Editing an antibody Fv against a bacterial ferredoxin

The target was a bacterial ferredoxin: MAAKATILPENVSGRFSVNSECIDCDLCRQEAPANFTREKMKGYSYVSKQPANEAEQEQCEAALQTCPVDAIAKG

The starting Fv, with its heavy chain (HC) and light chain (LC) each numbered sequentially, was: VH: QVQLQQSGPELVRPGASVKMSCKASGYTISKYLLHWVKQRPGQALEWIGMIIADRGYITLNQKFRGKATLNVDKSSNTAYMQLSSLTSEDSAVYYCARLAGRYNYWGQGTTLTVSS VL: DIQMTQSPASLSASVGETVTITCRASENIYKNLTWYQQKQGKSPQLLVYNANKLAEGVPSRFSGSGSGTQFSLKINSLQPEDFGGYFCQHFRKGLLTFGGGTKLEVK

Computed backbone of the complex, before any changes:
Amino acid sequence: MAAKATILPENVSGRFSVNSECIDCDLCRQEAPANFTREKMKGYSYVSKQPANEAEQEQCEAALQTCPVDAIAKG
Amino acid sequence: QVQLQQSGPELVRPGASVKMSCKASGYTISKYLLHWVKQRPGQALEWIGMIIADRGYITLNQKFRGKATLNVDKSSNTAYMQLSSLTSEDSAVYYCARLAGRYNYWGQGTTLTVSS
Amino acid sequence: DIQMTQSPASLSASVGETVTITCRASENIYKNLTWYQQKQGKSPQLLVYNANKLAEGVPSRFSGSGSGTQFSLKINSLQPEDFGGYFCQHFRKGLLTFGGGTKLEVK
């Protein structure tokens, strides 16, 4: 049985999170650069800041929509 | 400077296979999403699929499953696409591209002509 | 699947005119919409990303606007080099989708 995706540890608490299915494609970091950051050692994205306003909320929604592997979740 | 240099034009017969290449300079091709796109003369662009070789992820448009095969040779920094069982419908220009916001790079295209 | 509907399919205009090309998405895509120019026989060139951000080196007479489901590319004061093809693009969940394109021709 394939292992289930797990929430990545660097995510700050809040509405958005990135799980272990992330393939380091950079798309979310380009879409919502204020909210998604690359973990340098392991090479994945995580939520470094939850959206602070409506513009950032929409960028995070777009990032979720763009992710090719559905690694971004909204609570 | 980032460049994607594609292989030259191909003239092939129906039923054959063809393998075309896309060599990157200025970045490591296997680390990022690389798309392949088809364009028939006077027609809109049609997505074939994408690959991130370092992560082992390949996704194909359903229309191209069984038609297209995507690979990357990391040592030569070159992506490949093979098209099989060629018909006249496969005659088109084929592009490779990295498309990530402002990071937007296209190869010059490979023209494939399938003629009996 | 998301559908991208681009209009018009063709457009005739004169140098100095202002033209607008539209792209509609079948559902909310926020600002995740890209515009390209494609000259005949050439690969596409980026004009606008994230709906309204002008790519480096693109003349300021080009502008993008819109969010949600309706987007526009505007070209003010057309120059001779602006005639050619234009199309929009969206990427989501492992699907790259292109608009049908607009052929901009000299009148």

All structures and effects on binding described here were computed, not measured.

Round 1. HC L99I and Y103R in CDR-H3, together with LC I29L in CDR-L1, ranked about level with the starting design, which remained the reference. HC Y103 had rested against target Q30, whereas the arginine formed a salt bridge with target D26. The swaps between leucine and isoleucine left HC 99 grazing target L27 and LC 29 grazing target Q65. Elsewhere, HC R55 lost its hydrogen bond to the backbone of target I23, so the new charge pair may have been offset by the losses.

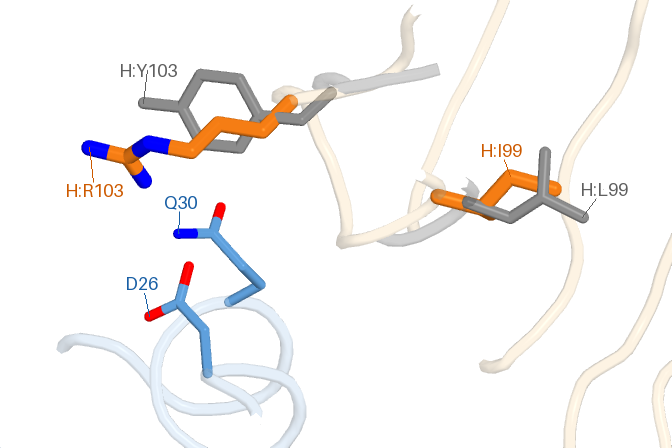
HC Y103R and L99I near target D26 and Q30, with old side chains in gray, new ones in orange and target residues in blue. These views use one predicted model apiece and draw its polar contacts as dashes; a bond that most other predictions lack is treated as absent in the text.

Round 2. HC Y103H on its own left the ranking essentially unchanged and was not kept. The smaller ring lay against target D26 instead of Q30, and LC K93 picked up a contact with target P68. This CDR-H3 position apparently did not need tyrosine in particular.

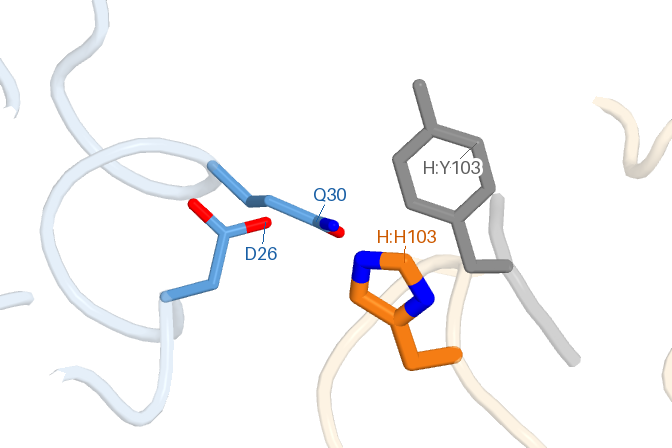
HC Y103H beside target D26 and Q30.

Round 3. With HC A100S in CDR-H3 and LC K31R and N32S in CDR-L1, the modelled interaction got stronger, and this design became the reference. LC N32 had hydrogen-bonded to target T66, while the shorter serine bonded to target E31, a carboxylate well suited to accept a hydroxyl's hydrogen. HC S100 lightly brushed target C25 and D26 as well as L27 and Q30, which the alanine had already skimmed. Neither lysine nor arginine at LC 31 held a steady contact, and HC L33 lost its packing on target C25 and L27. The new bond to E31 was a plausible contributor, but the edits were not tested separately.

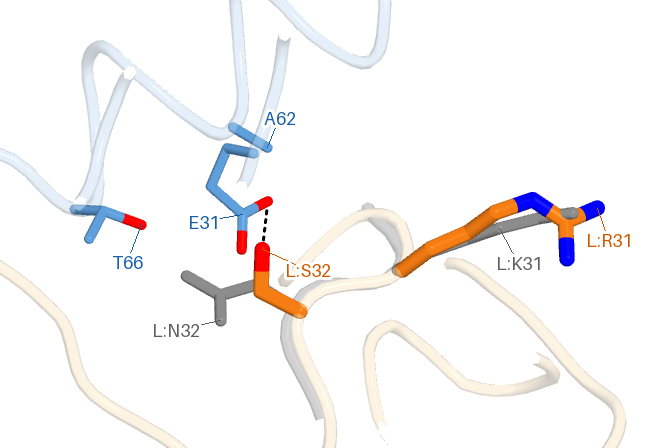
LC N32S and K31R with target E31, A62 and T66.

Round 4. HC Y103H, tried again on the new reference, made no real difference and was set aside. This time the histidine lay against target Q30, just as the tyrosine had. HC K31 came near the like-charged target R38, and LC Y30 slipped off target E58, without shifting the overall ranking.

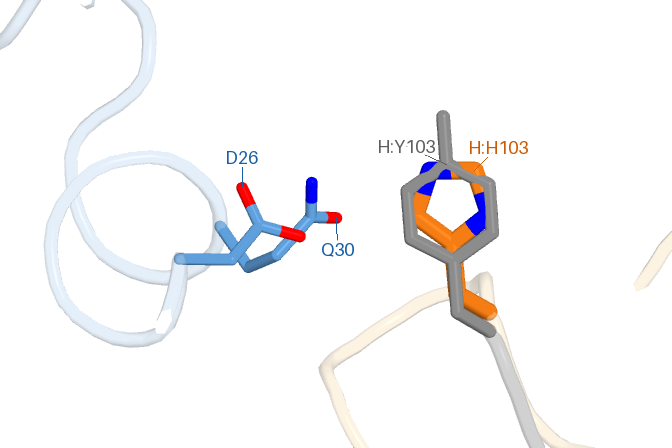
HC Y103H next to target Q30 and D26.

Round 5. HC R55S in CDR-H2 scored on a par with the reference, which stayed in place. The arginine had made a salt bridge with target D24, hydrogen-bonded to the backbone of target G43 and leaned on target I23. Serine kept only the I23 contact, while HC Y32 settled against target D26 and HC K31 again approached target R38. The arginine's polar contacts therefore seemed dispensable, perhaps because ordering a long side chain and stripping away its water costs about as much as such bonds return.

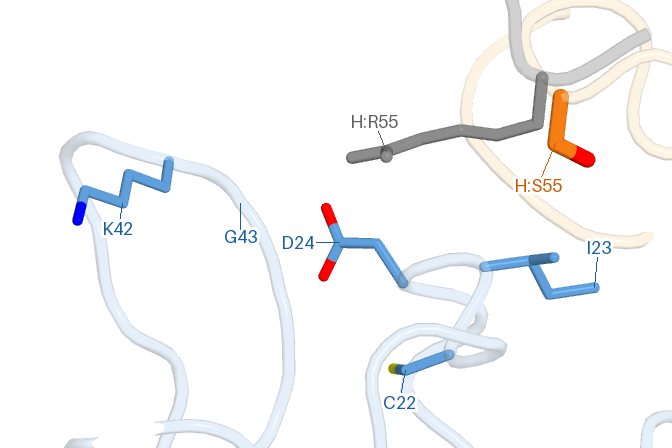
HC R55S near target I23, D24 and G43.

Round 6. HC Y57L in CDR-H2, LC S32Y in CDR-L1 and LC N50L in CDR-L2 ranked far worse than the reference and were discarded. Before these edits, HC Y57 had covered target I23 and V69, LC S32 had bonded to target E31, and LC N50 had bonded to the backbone of target Q30. The variant could not be placed on the target with confidence, so its contacts were unknown. Leucine cannot make a side-chain hydrogen bond, and tyrosine may have been too large for the serine's place, but no single edit could be blamed.

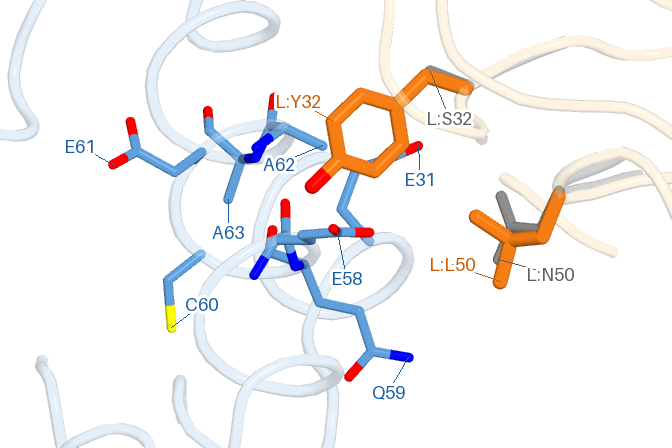
LC S32Y and N50L, with the variant laid onto the earlier design's pose, near target E31, E58 and A62.

Round 7. The single edit LC S32E made the modelled interaction much weaker and was rejected. Where the serine had hydrogen-bonded to target E31, the glutamate put one negative charge close to another. Repulsion, added to the lost bond, was the likely cause.

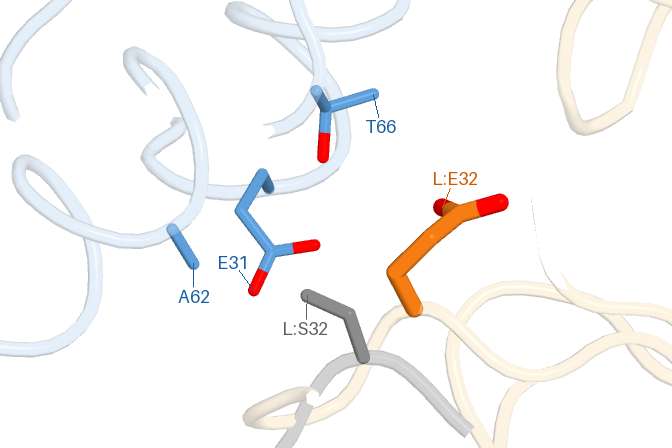
LC S32E with target E31, A62 and T66.

Round 8. Combining HC S100T in CDR-H3 with LC R92H and G94I in CDR-L3 gave a design that scored far below the reference and was dropped. HC S100 had skimmed target C25, D26, L27 and Q30, LC R92 had lain along target Q65, and LC G94 had just reached target P68. No reliable pose emerged for the variant. Branched side chains in place of serine and glycine could have crowded the interface or reshaped the loops, though this remained conjecture.

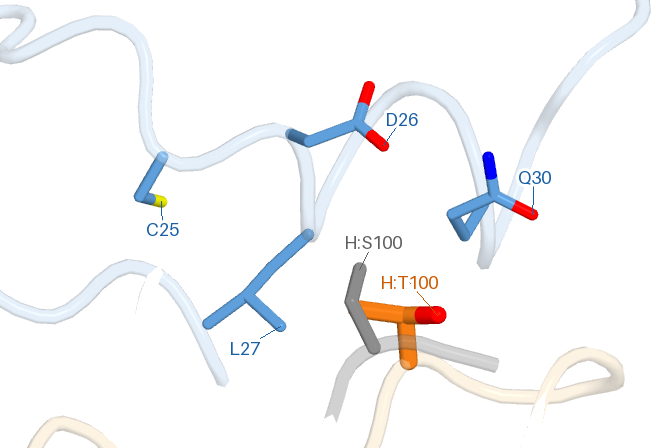
HC S100T with target C25, D26, L27 and Q30.

Round 9. HC S100A, HC Y103S and LC S32N ranked far below the reference, which was retained. The edits at HC 100 and LC 32 restored the starting residues: the alanine no longer reached target C25, and the asparagine bonded to target T66 instead of E31. Serine at HC 103 only grazed target Q30, and LC Y30 lost its contact with target E58. The result fitted a benefit from the serines of round 3, but the loss of the ring at HC 103 could also have contributed.

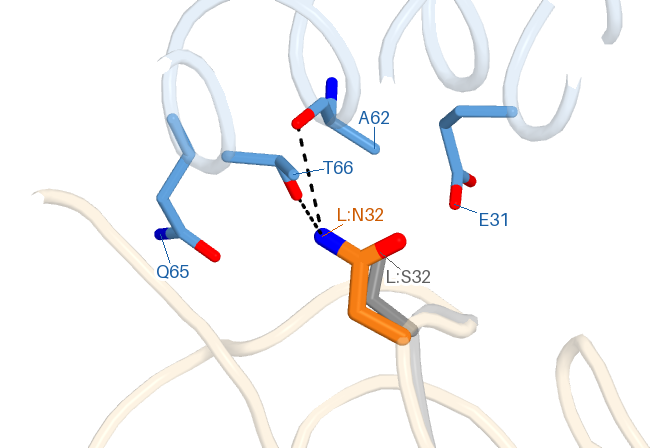
LC S32N among target E31, A62, Q65 and T66.

Round 10. HC I52L and R55S in CDR-H2, with LC F91N in CDR-L3, scored above the reference and replaced it. HC L52 sat against target I23 and C25 as the isoleucine had, and HC S55 again kept only the I23 contact. LC F91 had packed against target L27, T66 and P68, whereas the asparagine made a hydrogen bond to T66 involving the backbone. HC L33 regained target C25 and L27, and HC Y57 gained a hydrogen bond to the backbone of target P68. Removing the bulky phenylalanine may have let the Fv seat differently. Since HC R55S alone had been neutral, the gain probably involved the other edits or the combination.

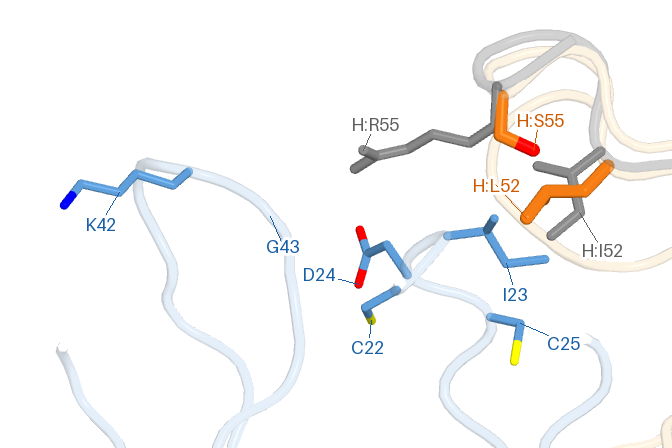
HC R55S and I52L near target I23, D24, C25 and G43.

Round 11. After LC Y30S in CDR-L1, the modelled interaction got weaker, so the tyrosine was kept. Its ring had spread across target E58, E61, A62 and Q65 on the face of a helix, while serine scarcely reached Q65. LC N28 and R92 also lost their contacts with Q65. New contacts from HC Y32 to target D26 and from LC N50 to target E31 did not make up the difference. A broad side chain at LC 30 seemed both to cover the helix and to steady neighboring contacts.

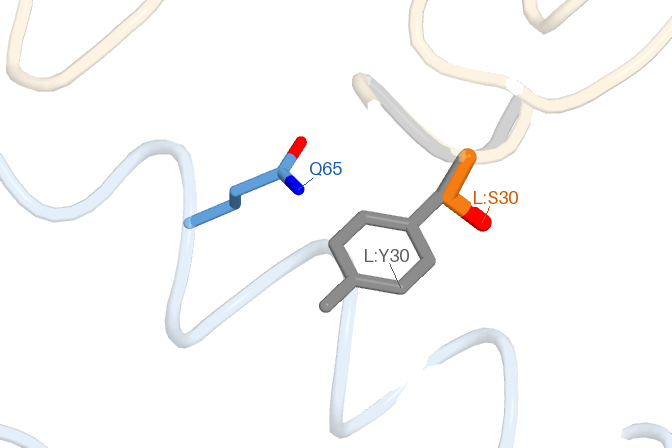
LC Y30S beside target Q65, with the old binder laid onto the new pose.

Round 12. HC N104Q in CDR-H3 left the modelled interaction much as it was and was not adopted. Neither amide held a steady contact with the target, so the extra methylene had little to act on.

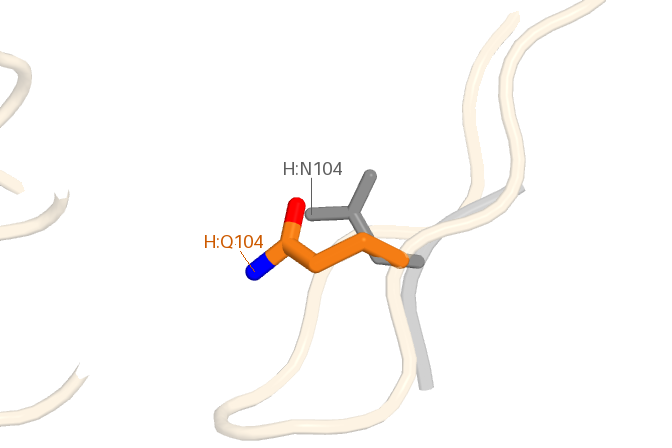
HC N104Q, with no target residue close enough to be drawn.

Round 13. HC Y103N, LC I29T and LC K93R together tied roughly with the reference and were not carried forward. In CDR-L3, LC R93 preserved the lysine's backbone hydrogen bonds with target Q65 and T66 and its salt bridge with target D70, though it packed less against D70. Either basic residue seemed able to serve. LC T29 grazed target Q65 as isoleucine had, and HC N103 only brushed target Q30, suggesting that the ring's packing there was not essential in this design.

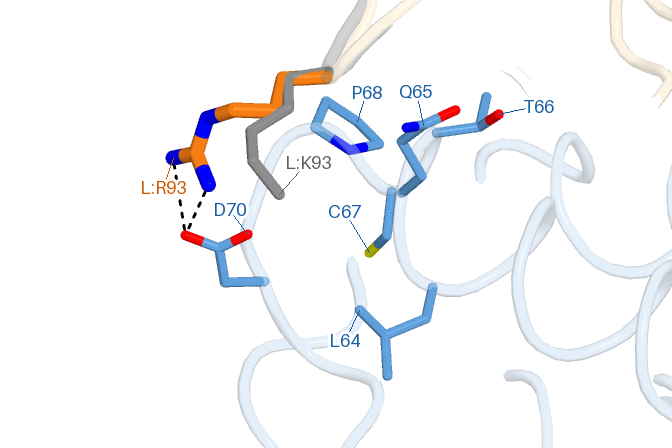
LC K93R with target Q65, T66 and D70.

Round 14. HC L52H, HC S100Y and LC I29S ranked worse, leaving the reference unchanged. Histidine at HC 52 kept target I23 but lost C25. Tyrosine at HC 100 pressed against target D26 and Q30, which serine had only skimmed, and LC 29 still grazed target Q65. LC N91 gained packing on target T66, but LC K93 lost its backbone bond to that residue and LC Y30 lost target E58. The larger ring in CDR-H3 may have nudged the light chain out of position, although the polar replacement at HC 52 was another candidate.

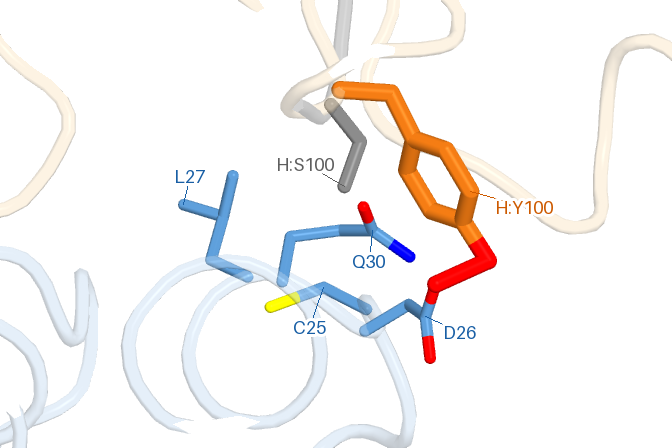
HC S100Y against target C25, D26, L27 and Q30.

Round 15. LC L95R in CDR-L3 ranked better and became the reference. Neither the leucine nor the arginine made a steady contact with the target, so direct contacts did not explain the gain. Added positive charge near an acidic target, or a change in loop shape, might have been responsible.

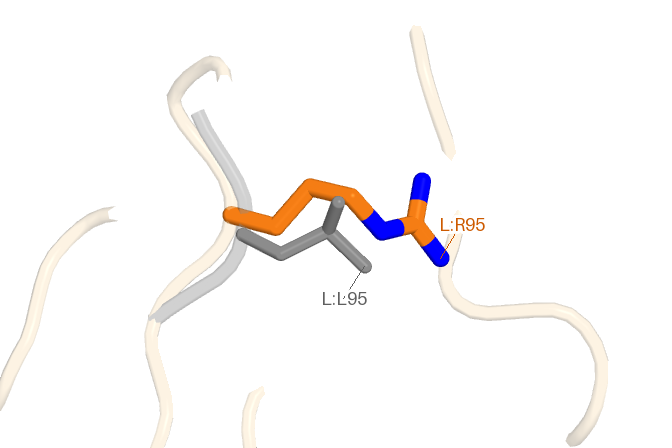
LC L95R, with no target residue near enough to be drawn.

Round 16. HC L52M, LC N28T and LC Y30F scored about the same as the reference, which was kept. The methionine held target I23 and C25 and also reached D24. LC T28 preserved the hydrogen bond to target Q65, as expected for a bond made through the backbone. LC F30 still covered target E61, A62 and Q65 but not E58, and HC R98 gained a salt bridge with target D26. Alongside round 11, this suggested that the ring at LC 30 mattered more than its hydroxyl.

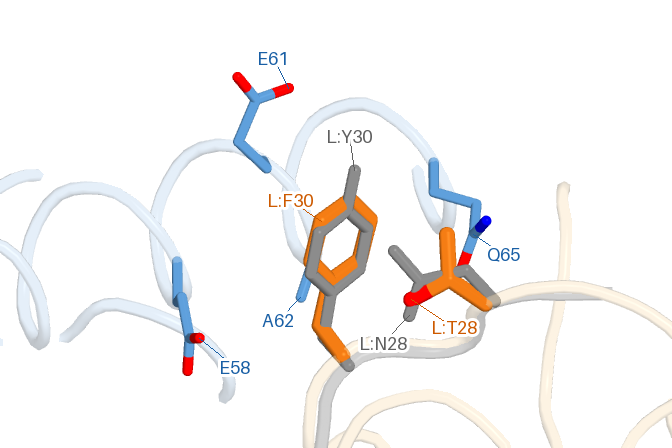
LC Y30F and N28T along target E58, E61, A62 and Q65.

The best design was the reference from round 15, which ranked far better than the start. It carried HC I52L, R55S and A100S, and LC K31R, N32S, F91N and L95R: VH: QVQLQQSGPELVRPGASVKMSCKASGYTISKYLLHWVKQRPGQALEWIGMILADSGYITLNQKFRGKATLNVDKSSNTAYMQLSSLTSEDSAVYYCARLSGRYNYWGQGTTLTVSS VL: DIQMTQSPASLSASVGETVTITCRASENIYRSLTWYQQKQGKSPQLLVYNANKLAEGVPSRFSGSGSGTQFSLKINSLQPEDFGGYFCQHNRKGRLTFGGGTKLEVK

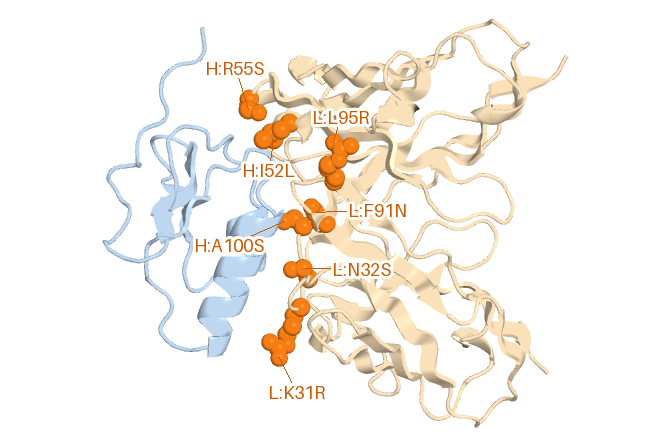
The whole final complex, with the target in pale blue, the binder in pale orange and side chains that differ from the start as orange spheres.

In this design's confidently predicted interface, HC L33, L52 and Y57 covered the patch formed by target I23, C25, L27, P68 and V69. The predictions favored hydrophobic or aromatic side chains there, with methionine tolerated at HC 52. They also favored an aromatic ring at LC 30 across target E61, A62 and Q65. Target Q65 and T66 were held by backbone hydrogen bonds from LC N28, N91, K93 and G94, which argued for preserving the shape of those loops.

Around the target's acidic residues, the predictions favored small hydrogen-bond donors and positive charges. In the final model, LC S32 bonded to target E31 and HC S100 to target D26, while LC R31 paired with target E58 and LC K93 with target D70. Arginine was also favored at LC 95, despite making no steady contact. HC 55 and 104 were permissive, as was HC 103 for most replacements tried. The clearest things to avoid were a negative charge at LC 32 and shrinking LC 30 to serine. Bulkier residues at HC 100, LC 32 and LC 94 were suspect too, although those edits were tested only in combinations.